Substitutions in a minibinder against an Actinomycetes heme peroxidase

The target is a heme peroxidase from Actinomycetes, possibly a single domain of it.

Target sequence: MSENVHRLLVAWEALGNPDRWFRPEGYHQGLTLCIIDAIQSTGSHYNSVRKVVGRYREYRGDAAITDGTTELLATFDALGGVEPWAREIGNQRPASTRKGAALKAAVIQQVARNLHDDGVRTTGDLQVRGALEPNNEALRLATKKLWTGVEAQSSGVTWHYALMLAGLPGVKADRMVLRFVSRALNGVEVSPEYAASLVRDAAKLMGVSATDLDHAIWRKESGRPVSVDPEDEQQPVLEESDGREAGNR

Starting binder sequence: MDLFEKLSERFLKEIEEKGLEDLPEEELFEEFKKFYRRFLKELFGKAAFSESFMKIIFKNFMREKRKNQ

This is the structural model for those sequences.
């Protein structure tokens, strides 16, 4: 049914011209940055996530781009644990809205520990574990549990985004992509599989990869800038972002 | 058959029927815009895209056409 693909393309206007999109930066060689960015991304403004990633890069210098779980865990040790790490690199954001929720920094440490102790230390390791081939499903699910078993990570949203940041192909619709698609269809809820098929068909029409379209949708729905801004596109700076985002803190 | 395949098939047919094979790319794009508006109108009752979006789709069409030569 091509009508729903057309409706998605109408909604595409909010994403602008693909030639101007931010592409996935990708931390294809840096599992640490995948973990930090993914876990910091839920319920947070893009600028908040970028600041945490930036402070890690300042702390580790040029090595940050290739750091894996070994190096990430070493930064927790060097700084003296979760709370000093949160002060120097991370932030004070809790991992969920539950009373007494751990800091996101604690979740970052625990995810890194679980992966590290199971032999997942580099993005190459993650790429092997997360591969979407049918014969890899058991390994992928077992590895996913190391991540989703950590506090506030059970939905799999951050796991999925970490795989995207590590450069794995075969991006599936996630909560934010589902929300965008449902909105384009006037609030009709659709299956993740159907949403992914609509995204692929729209991407094919426009000559972009489904991964790039998923990323653009994700940036839009998470309040991140979608396009590289010329200086004359800074008028959204006049809007107060804190009062408009859906209570994500 | 997805929407891009339908579009491509119909525009290739229009190129052949109207003898447009030898048009410079810029002139072919002007014909593509007319075609695309009709295509959308026939399928959905309206055309919704800017010229820049039509150019992106056209560039994709031209890339795929070149692959099939």
């Amino acid at each position: 049914m091509s009508e729903n693909v057309h409706r998605l393309l109408v909604a595409w206007e909010a994403l602008g011209n693909p030639d101007r999109w931010f592409r996935p930066e990708g931390y294809h060689q840096g599992l640490t940055l995948c973990i930090i960015d993914a876990i910091q991304s839920t319920g947070s403004h893009y600028n908040s996530v970028r600041k945490v990633v930036g402070r890690y890069r300042e702390y580790r210098g040029d090595a940050a781009i290739t750091d894996g779980t070994t190096e990430l865990l070493a930064t927790f040790d060097a700084l003296g644990g979760v709370e000093p790490w949160a002060r120097e690199i991370g932030n004070q954001r809790p991992a969920s809205t539950r009373k007494g929720a751990a800091l996101k920094a604690a979740v970052i440490q625990q995810v890194a520990r679980n992966l590290h102790d199971d032999g997942v230390r580099t993005t190459g390791d993650l790429q092997v574990r997360g591969a979407l081939e049918p014969n890899n499903e058991a390994l992928r699910l077992a590895t996913k549990k190391l991540w989703t078993g950590v506090e506030a990570q059970s939905s799999g949203v951050t796991w999925h985004y970490a795989l995207m940041l590590a450069g794995l192909p075969g991006v599936k619709a996630d909560r934010m992509v589902l929300r965008f698609v449902s909105r384009a269809l006037n609030g009709v809820e659709v299956s993740p599989e159907y949403a992914a098929s609509l995204v692929r068909d729209a991407a094919k029409l426009m000559g972009v990869s489904a991964t790039d379209l998923d990323h653009a949708i994700w940036r839009k729905e998470s309040g991140r800038p979608v396009s590289v801004d010329p200086e004359d596109e800074q008028q959204p700076v006049l809007e107060e972002s804190d009062g408009r985002e859906a209570g994500n803190r | 058959m997805d929407l891009f395949e339908k579009l491509s098939e119909r525009f290739l047919k229009e190129i052949e029927e109207k003898g447009l094979e030898d048009l410079p790319e810029e002139e072919l794009f002007e014909e593509f815009k007319k075609f695309y508006r009709r295509f959308l109108k026939e399928l959905f009752g309206k055309a919704a895209f800017s010229e820049s979006f039509m150019k992106i789709i056209f560039k994709n069409f031209m890339r795929e056409k070149r692959k099939n030569q």

All structures and outcomes here are predicted by computation, and none has been checked by experiment.

1. Q: What happens when F4, in the binder's first helix, becomes arginine (F4R)? A: Predicted binding is much weaker. In the parent, the best design so far, F4 rests against the target's K204 and L205. With arginine, the binder has no reliable modelled position. A positive charge probably makes a poor neighbour for a lysine and a leucine, though the loss of the ring may matter as much.

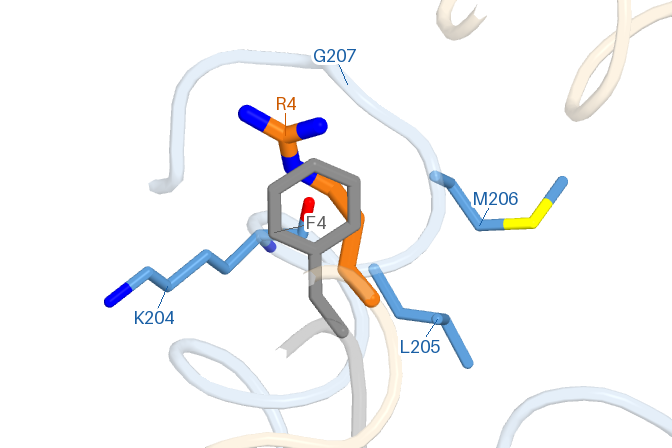
F4R beside target K204, L205, M206 and G207, with the old side chain in gray, the new one in orange and target residues in blue. The close-ups each come from a single predicted structure, whose polar contacts are dashed; the description keeps to bonds found in a majority of the models.

2. Q: How does leucine fare at the same binder position, in F4L? A: It also leaves predicted binding far weaker. Leucine is nonpolar but smaller than phenylalanine and not flat, and no convincing arrangement emerges to replace the packing on target K204 and L205. Hydrophobicity alone therefore seems insufficient here.

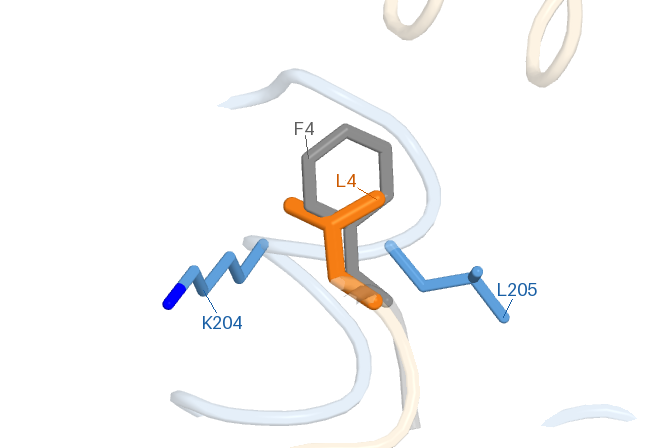
F4L near target K204 and L205, with the variant laid onto the parent's pose.

3. Q: What does shortening the neighbouring acid in the binder's first helix, E5D, do? A: Predicted binding is stronger, and this design becomes the parent. E5 both lies against target K204 and forms a salt bridge with it, while D5 keeps only the bridge. A shorter acid may give up less flexibility in forming that pair, but the contacts alone do not explain the gain.

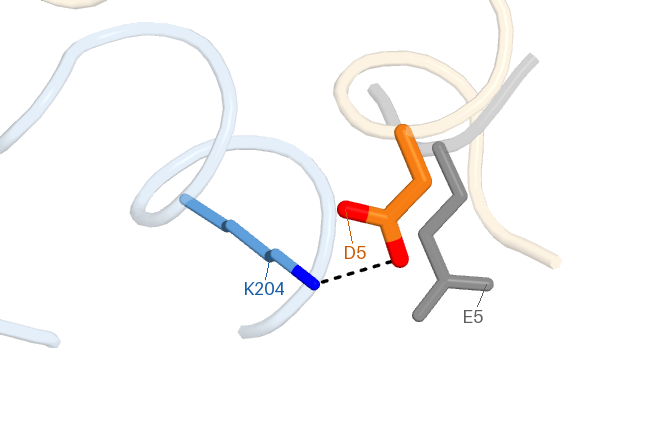
E5D with target K204.

4. Q: What follows from F53V, in the binder's third helix? A: Predicted binding weakens sharply. The parent's F53 spans target W12, E13 and M206, whereas valine reaches only M206. Elsewhere, binder L3 leaves target L9, F44 trades target V5 for E3, and I57 picks up target M206. The small side chain probably leaves a space that these adjustments cannot fill.

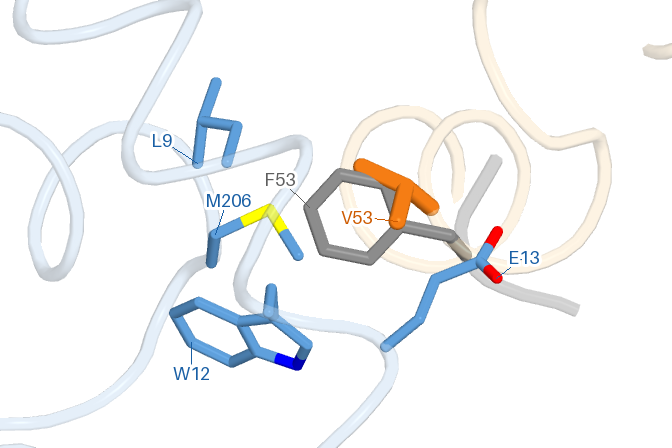
F53V among target L9, W12, E13 and M206.

5. Q: What about tryptophan at binder position 4, F4W? A: Predicted binding is weaker than the parent's, though the drop is less severe than with arginine or leucine. W4 lies on target K204 and L205 just as F4 does, so the contacts do not account for the loss. An aromatic face may suit this spot, with the larger ring fitting less well.

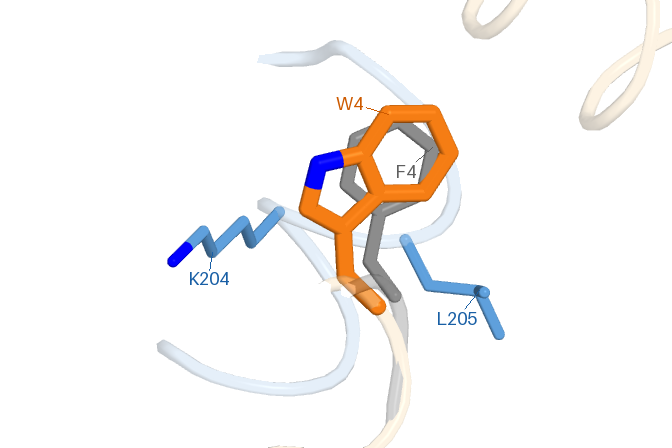
F4W against target K204 and L205.

6. Q: What is the effect of L40A, in the binder's second helix? A: The result is weaker predicted binding. L40 only grazes target L9, and alanine makes no lasting contact with the target. Binder L3 gains target L205, but binder F53 loses target W12. A residue at the edge of an interface can support others, and L40 may help hold the binder's contact residues in place.

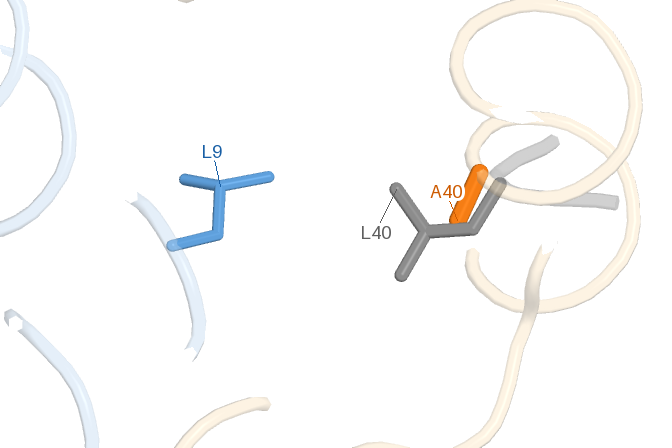
L40A near target L9.

7. Q: How does the binder respond to I56T in its third helix? A: Predicted binding strengthens, so I56T joins E5D in the parent. Threonine, branched like isoleucine but smaller and more polar, keeps the packing on target P18 and M206. Meanwhile binder F53 gains target L9, and binder K59 forms a salt bridge with target D19. The smaller branch may let the helix settle more favorably against the target.

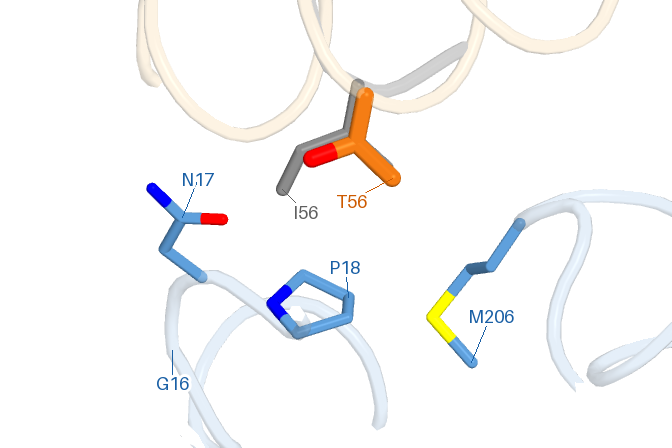
I56T beside target G16, N17, P18 and M206.

8. Q: What does isoleucine do at binder position 53, in F53I? A: Predicted binding is far weaker. F53 now touches target L9, W12, E13 and M206, and isoleucine retains only E13 and M206. Binder L3 and F44 also come off target L9, moving to V5 and E3 respectively. As with valine, a branched aliphatic side chain seems unable to cover the surface that the ring does.

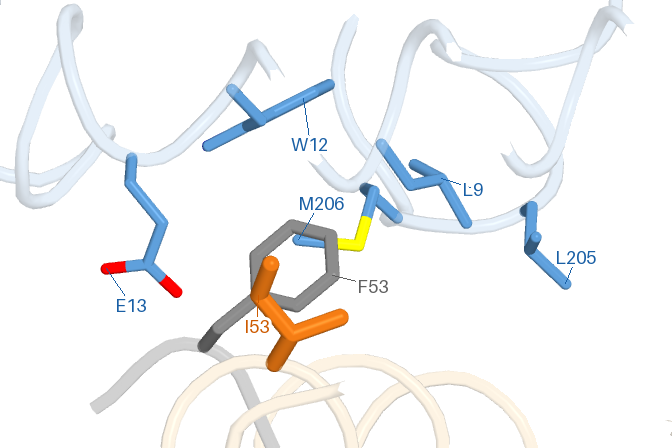
F53I among target L9, W12, E13, L205 and M206.

9. Q: What comes of N60S, further along the binder's third helix? A: A large loss in predicted binding follows. N60 hydrogen-bonds to the backbone of target K204 and L205 and sits against M206 and G207, where a target helix gives way to a loop. The serine variant cannot be placed with confidence. Asparagine's amide is well suited to exposed backbone at a helix end, and serine is probably too short to do the same job.

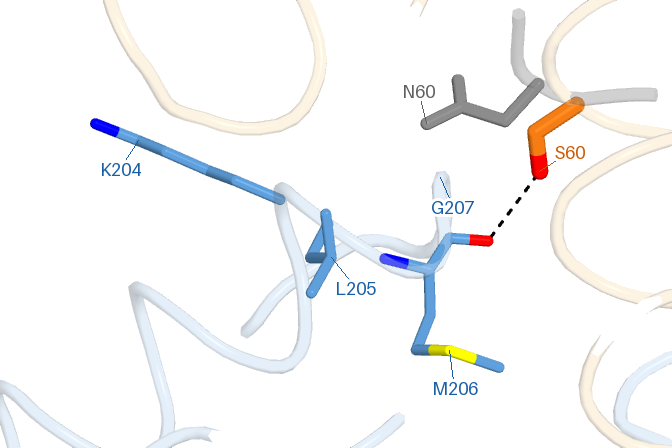
N60S near target K204, L205, M206 and G207.

10. Q: What happens with K46R, in the loop after the binder's second helix? A: Predicted binding is essentially unchanged, and the parent keeps its lysine. Both residues form a salt bridge with target E3 and lie against target H6. Arginine adds a hydrogen bond to H6, yet an extra bond need not pay, perhaps because it only replaces one to water.

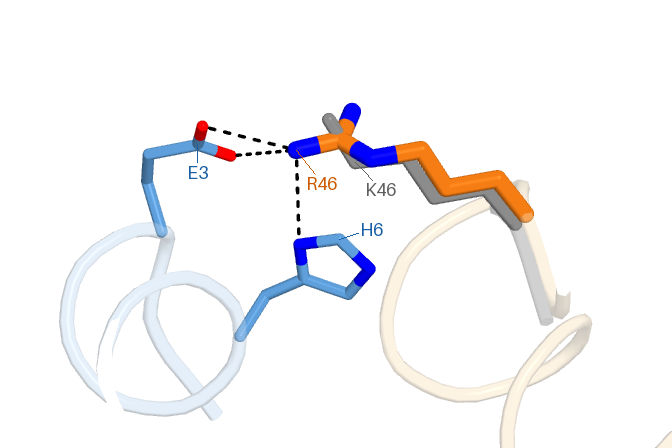
K46R with target E3 and H6.

11. Q: And if binder position 56 goes from threonine to serine, T56S? A: Predicted binding becomes much weaker. Serine keeps the hydroxyl and the contact with target P18 but loses target M206, and binder F49 slips off target H6. Isoleucine and threonine both reach M206, which suggests that a branched side chain is needed for that packing and that smaller or more polar is not better in itself.

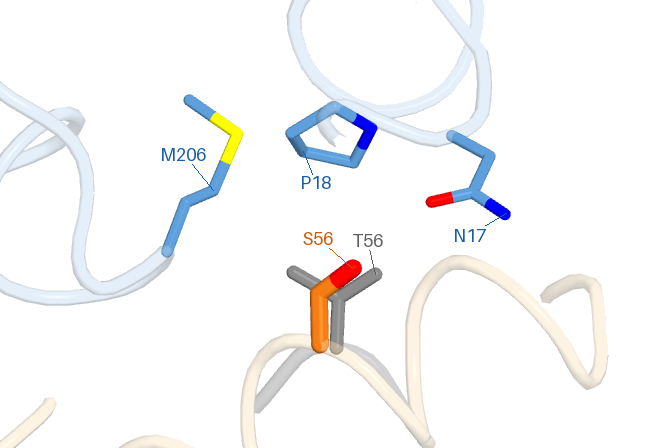
T56S beside target N17, P18 and M206.

12. Q: What does F49Q do in the binder's loop? A: It greatly weakens predicted binding. F49 lies across target H6, L9, V10 and E13, along one face of the target's first helix. With glutamine there is no dependable model of the complex. A flexible polar amide is likely a poor cover for a patch centred on leucine and valine.

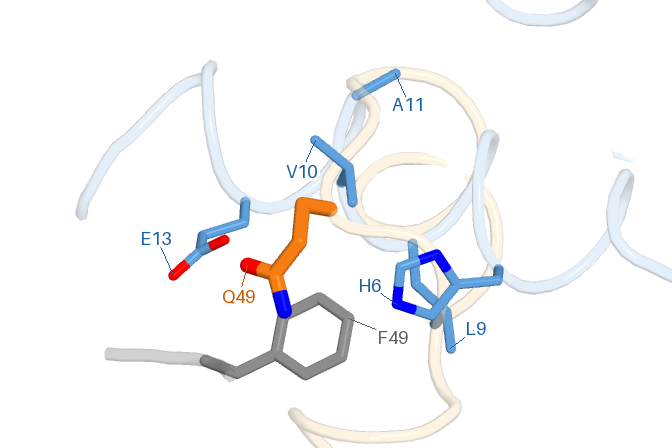
F49Q near target H6, L9, V10, A11 and E13, with the variant laid onto the parent's pose.

13. Q: Back at binder position 4, what is the outcome of F4A? A: Predicted binding is again much weaker. Alanine still touches target K204 and L205, but a methyl group can cover little of them, so having the same partners does not mean having the same fit. Taken with arginine, leucine and tryptophan, this points to a preference for an aromatic ring of phenylalanine's size.

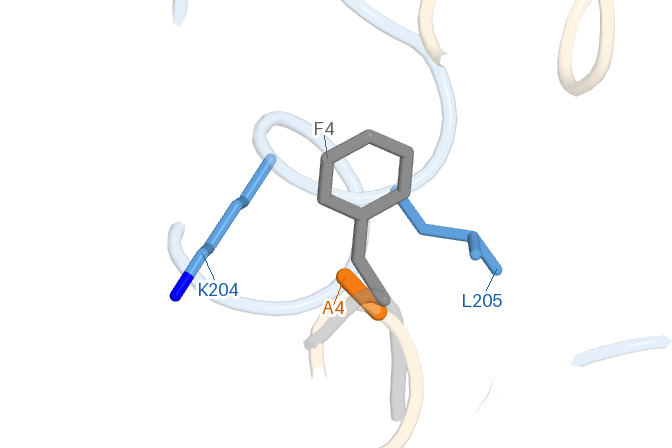
F4A against target K204 and L205.

14. Q: How does S50Q, in the binder's loop, compare with the parent? A: Its predicted binding is far weaker. S50 hydrogen-bonds to target E13 through both its backbone and its side chain, and glutamine loses the backbone bond. The binder shifts: its L3 and F44 leave target L9, while its Y36 and L40 meet target H6. Serine's short reach probably lets the loop sit close enough for its backbone to engage the acid.

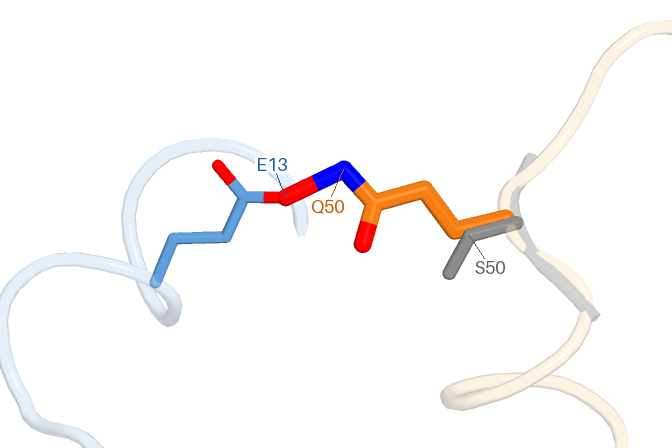
S50Q with target E13, with the old binder laid onto the new pose.

15. Q: What results from I57P, in the binder's third helix? A: Predicted binding falls steeply. I57 rests on target L205, and the proline variant finds no credible position on the target. Proline lacks the backbone NH that a helix relies on, so it probably distorts the segment carrying binder F53, T56 and N60, besides removing a nonpolar contact.

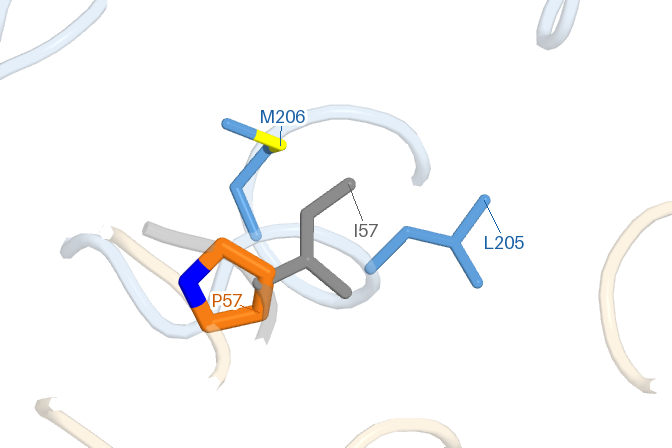
I57P near target L205 and M206.

16. Q: What does histidine do at binder position 53, in F53H? A: Predicted binding is much weaker than with phenylalanine. The histidine ring keeps target L9, W12 and M206 but loses E13. The binder shifts, and its L3 and F44 again lose target L9. Since valine, isoleucine and histidine all fall short, this site appears to need a ring that is both large and nonpolar.

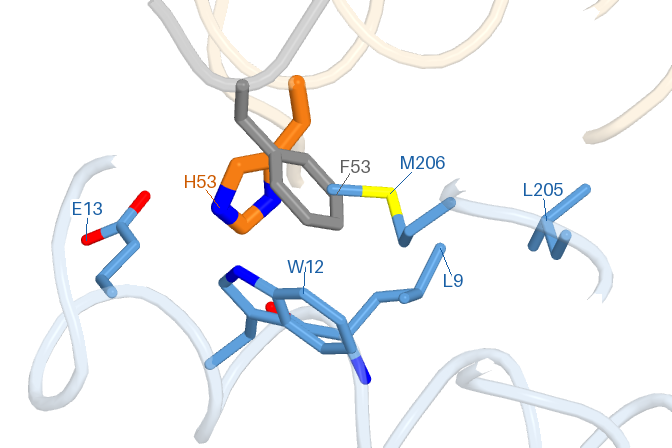
F53H among target L9, W12, E13, L205 and M206.

The best design overall carries E5D and I56T. Its predicted binding is much stronger than that of the starting design, and its interface is modelled with confidence.

Final binder sequence: MDLFDKLSERFLKEIEEKGLEDLPEEELFEEFKKFYRRFLKELFGKAAFSESFMKTIFKNFMREKRKNQ

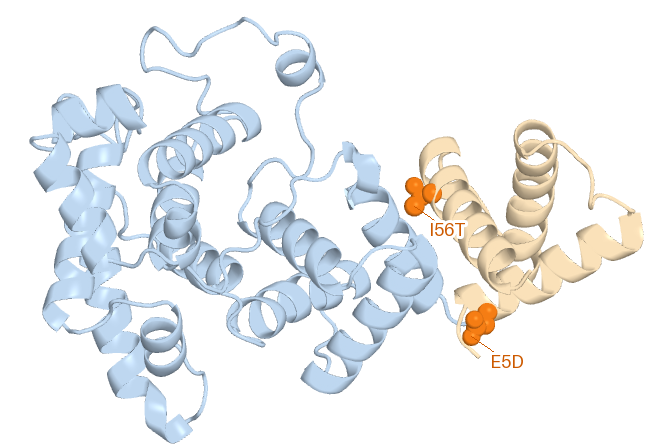
The whole final complex, with the target in pale blue, the binder in pale orange and the side chains that differ from the start as orange spheres.

What does this target want from a binder? The predictions favor phenylalanine at three binder positions: F4 on target K204 and L205, F49 on target H6, L9, V10 and E13, and F53 bridging target L9, W12 and E13 to M206. Binder L3 and F44 also cover target L9, although neither is varied here. Around these, the predictions favor leucine over alanine at binder position 40, a small branched threonine at 56 against target P18 and M206, and isoleucine over proline at 57 against target L205.

Among polar residues, the predictions favor those with the right reach: binder S50 close to target E13, N60 on the backbone of target K204 and L205, and aspartate over glutamate at binder position 5, opposite target K204. Lysine and arginine serve about equally at binder position 46, opposite target E3. The changes to avoid, on these predictions, are shrinking the phenylalanines or making them polar, enlarging F4, trimming binder positions 40, 56 or 60 to alanine or serine, lengthening S50, and putting proline in the third helix.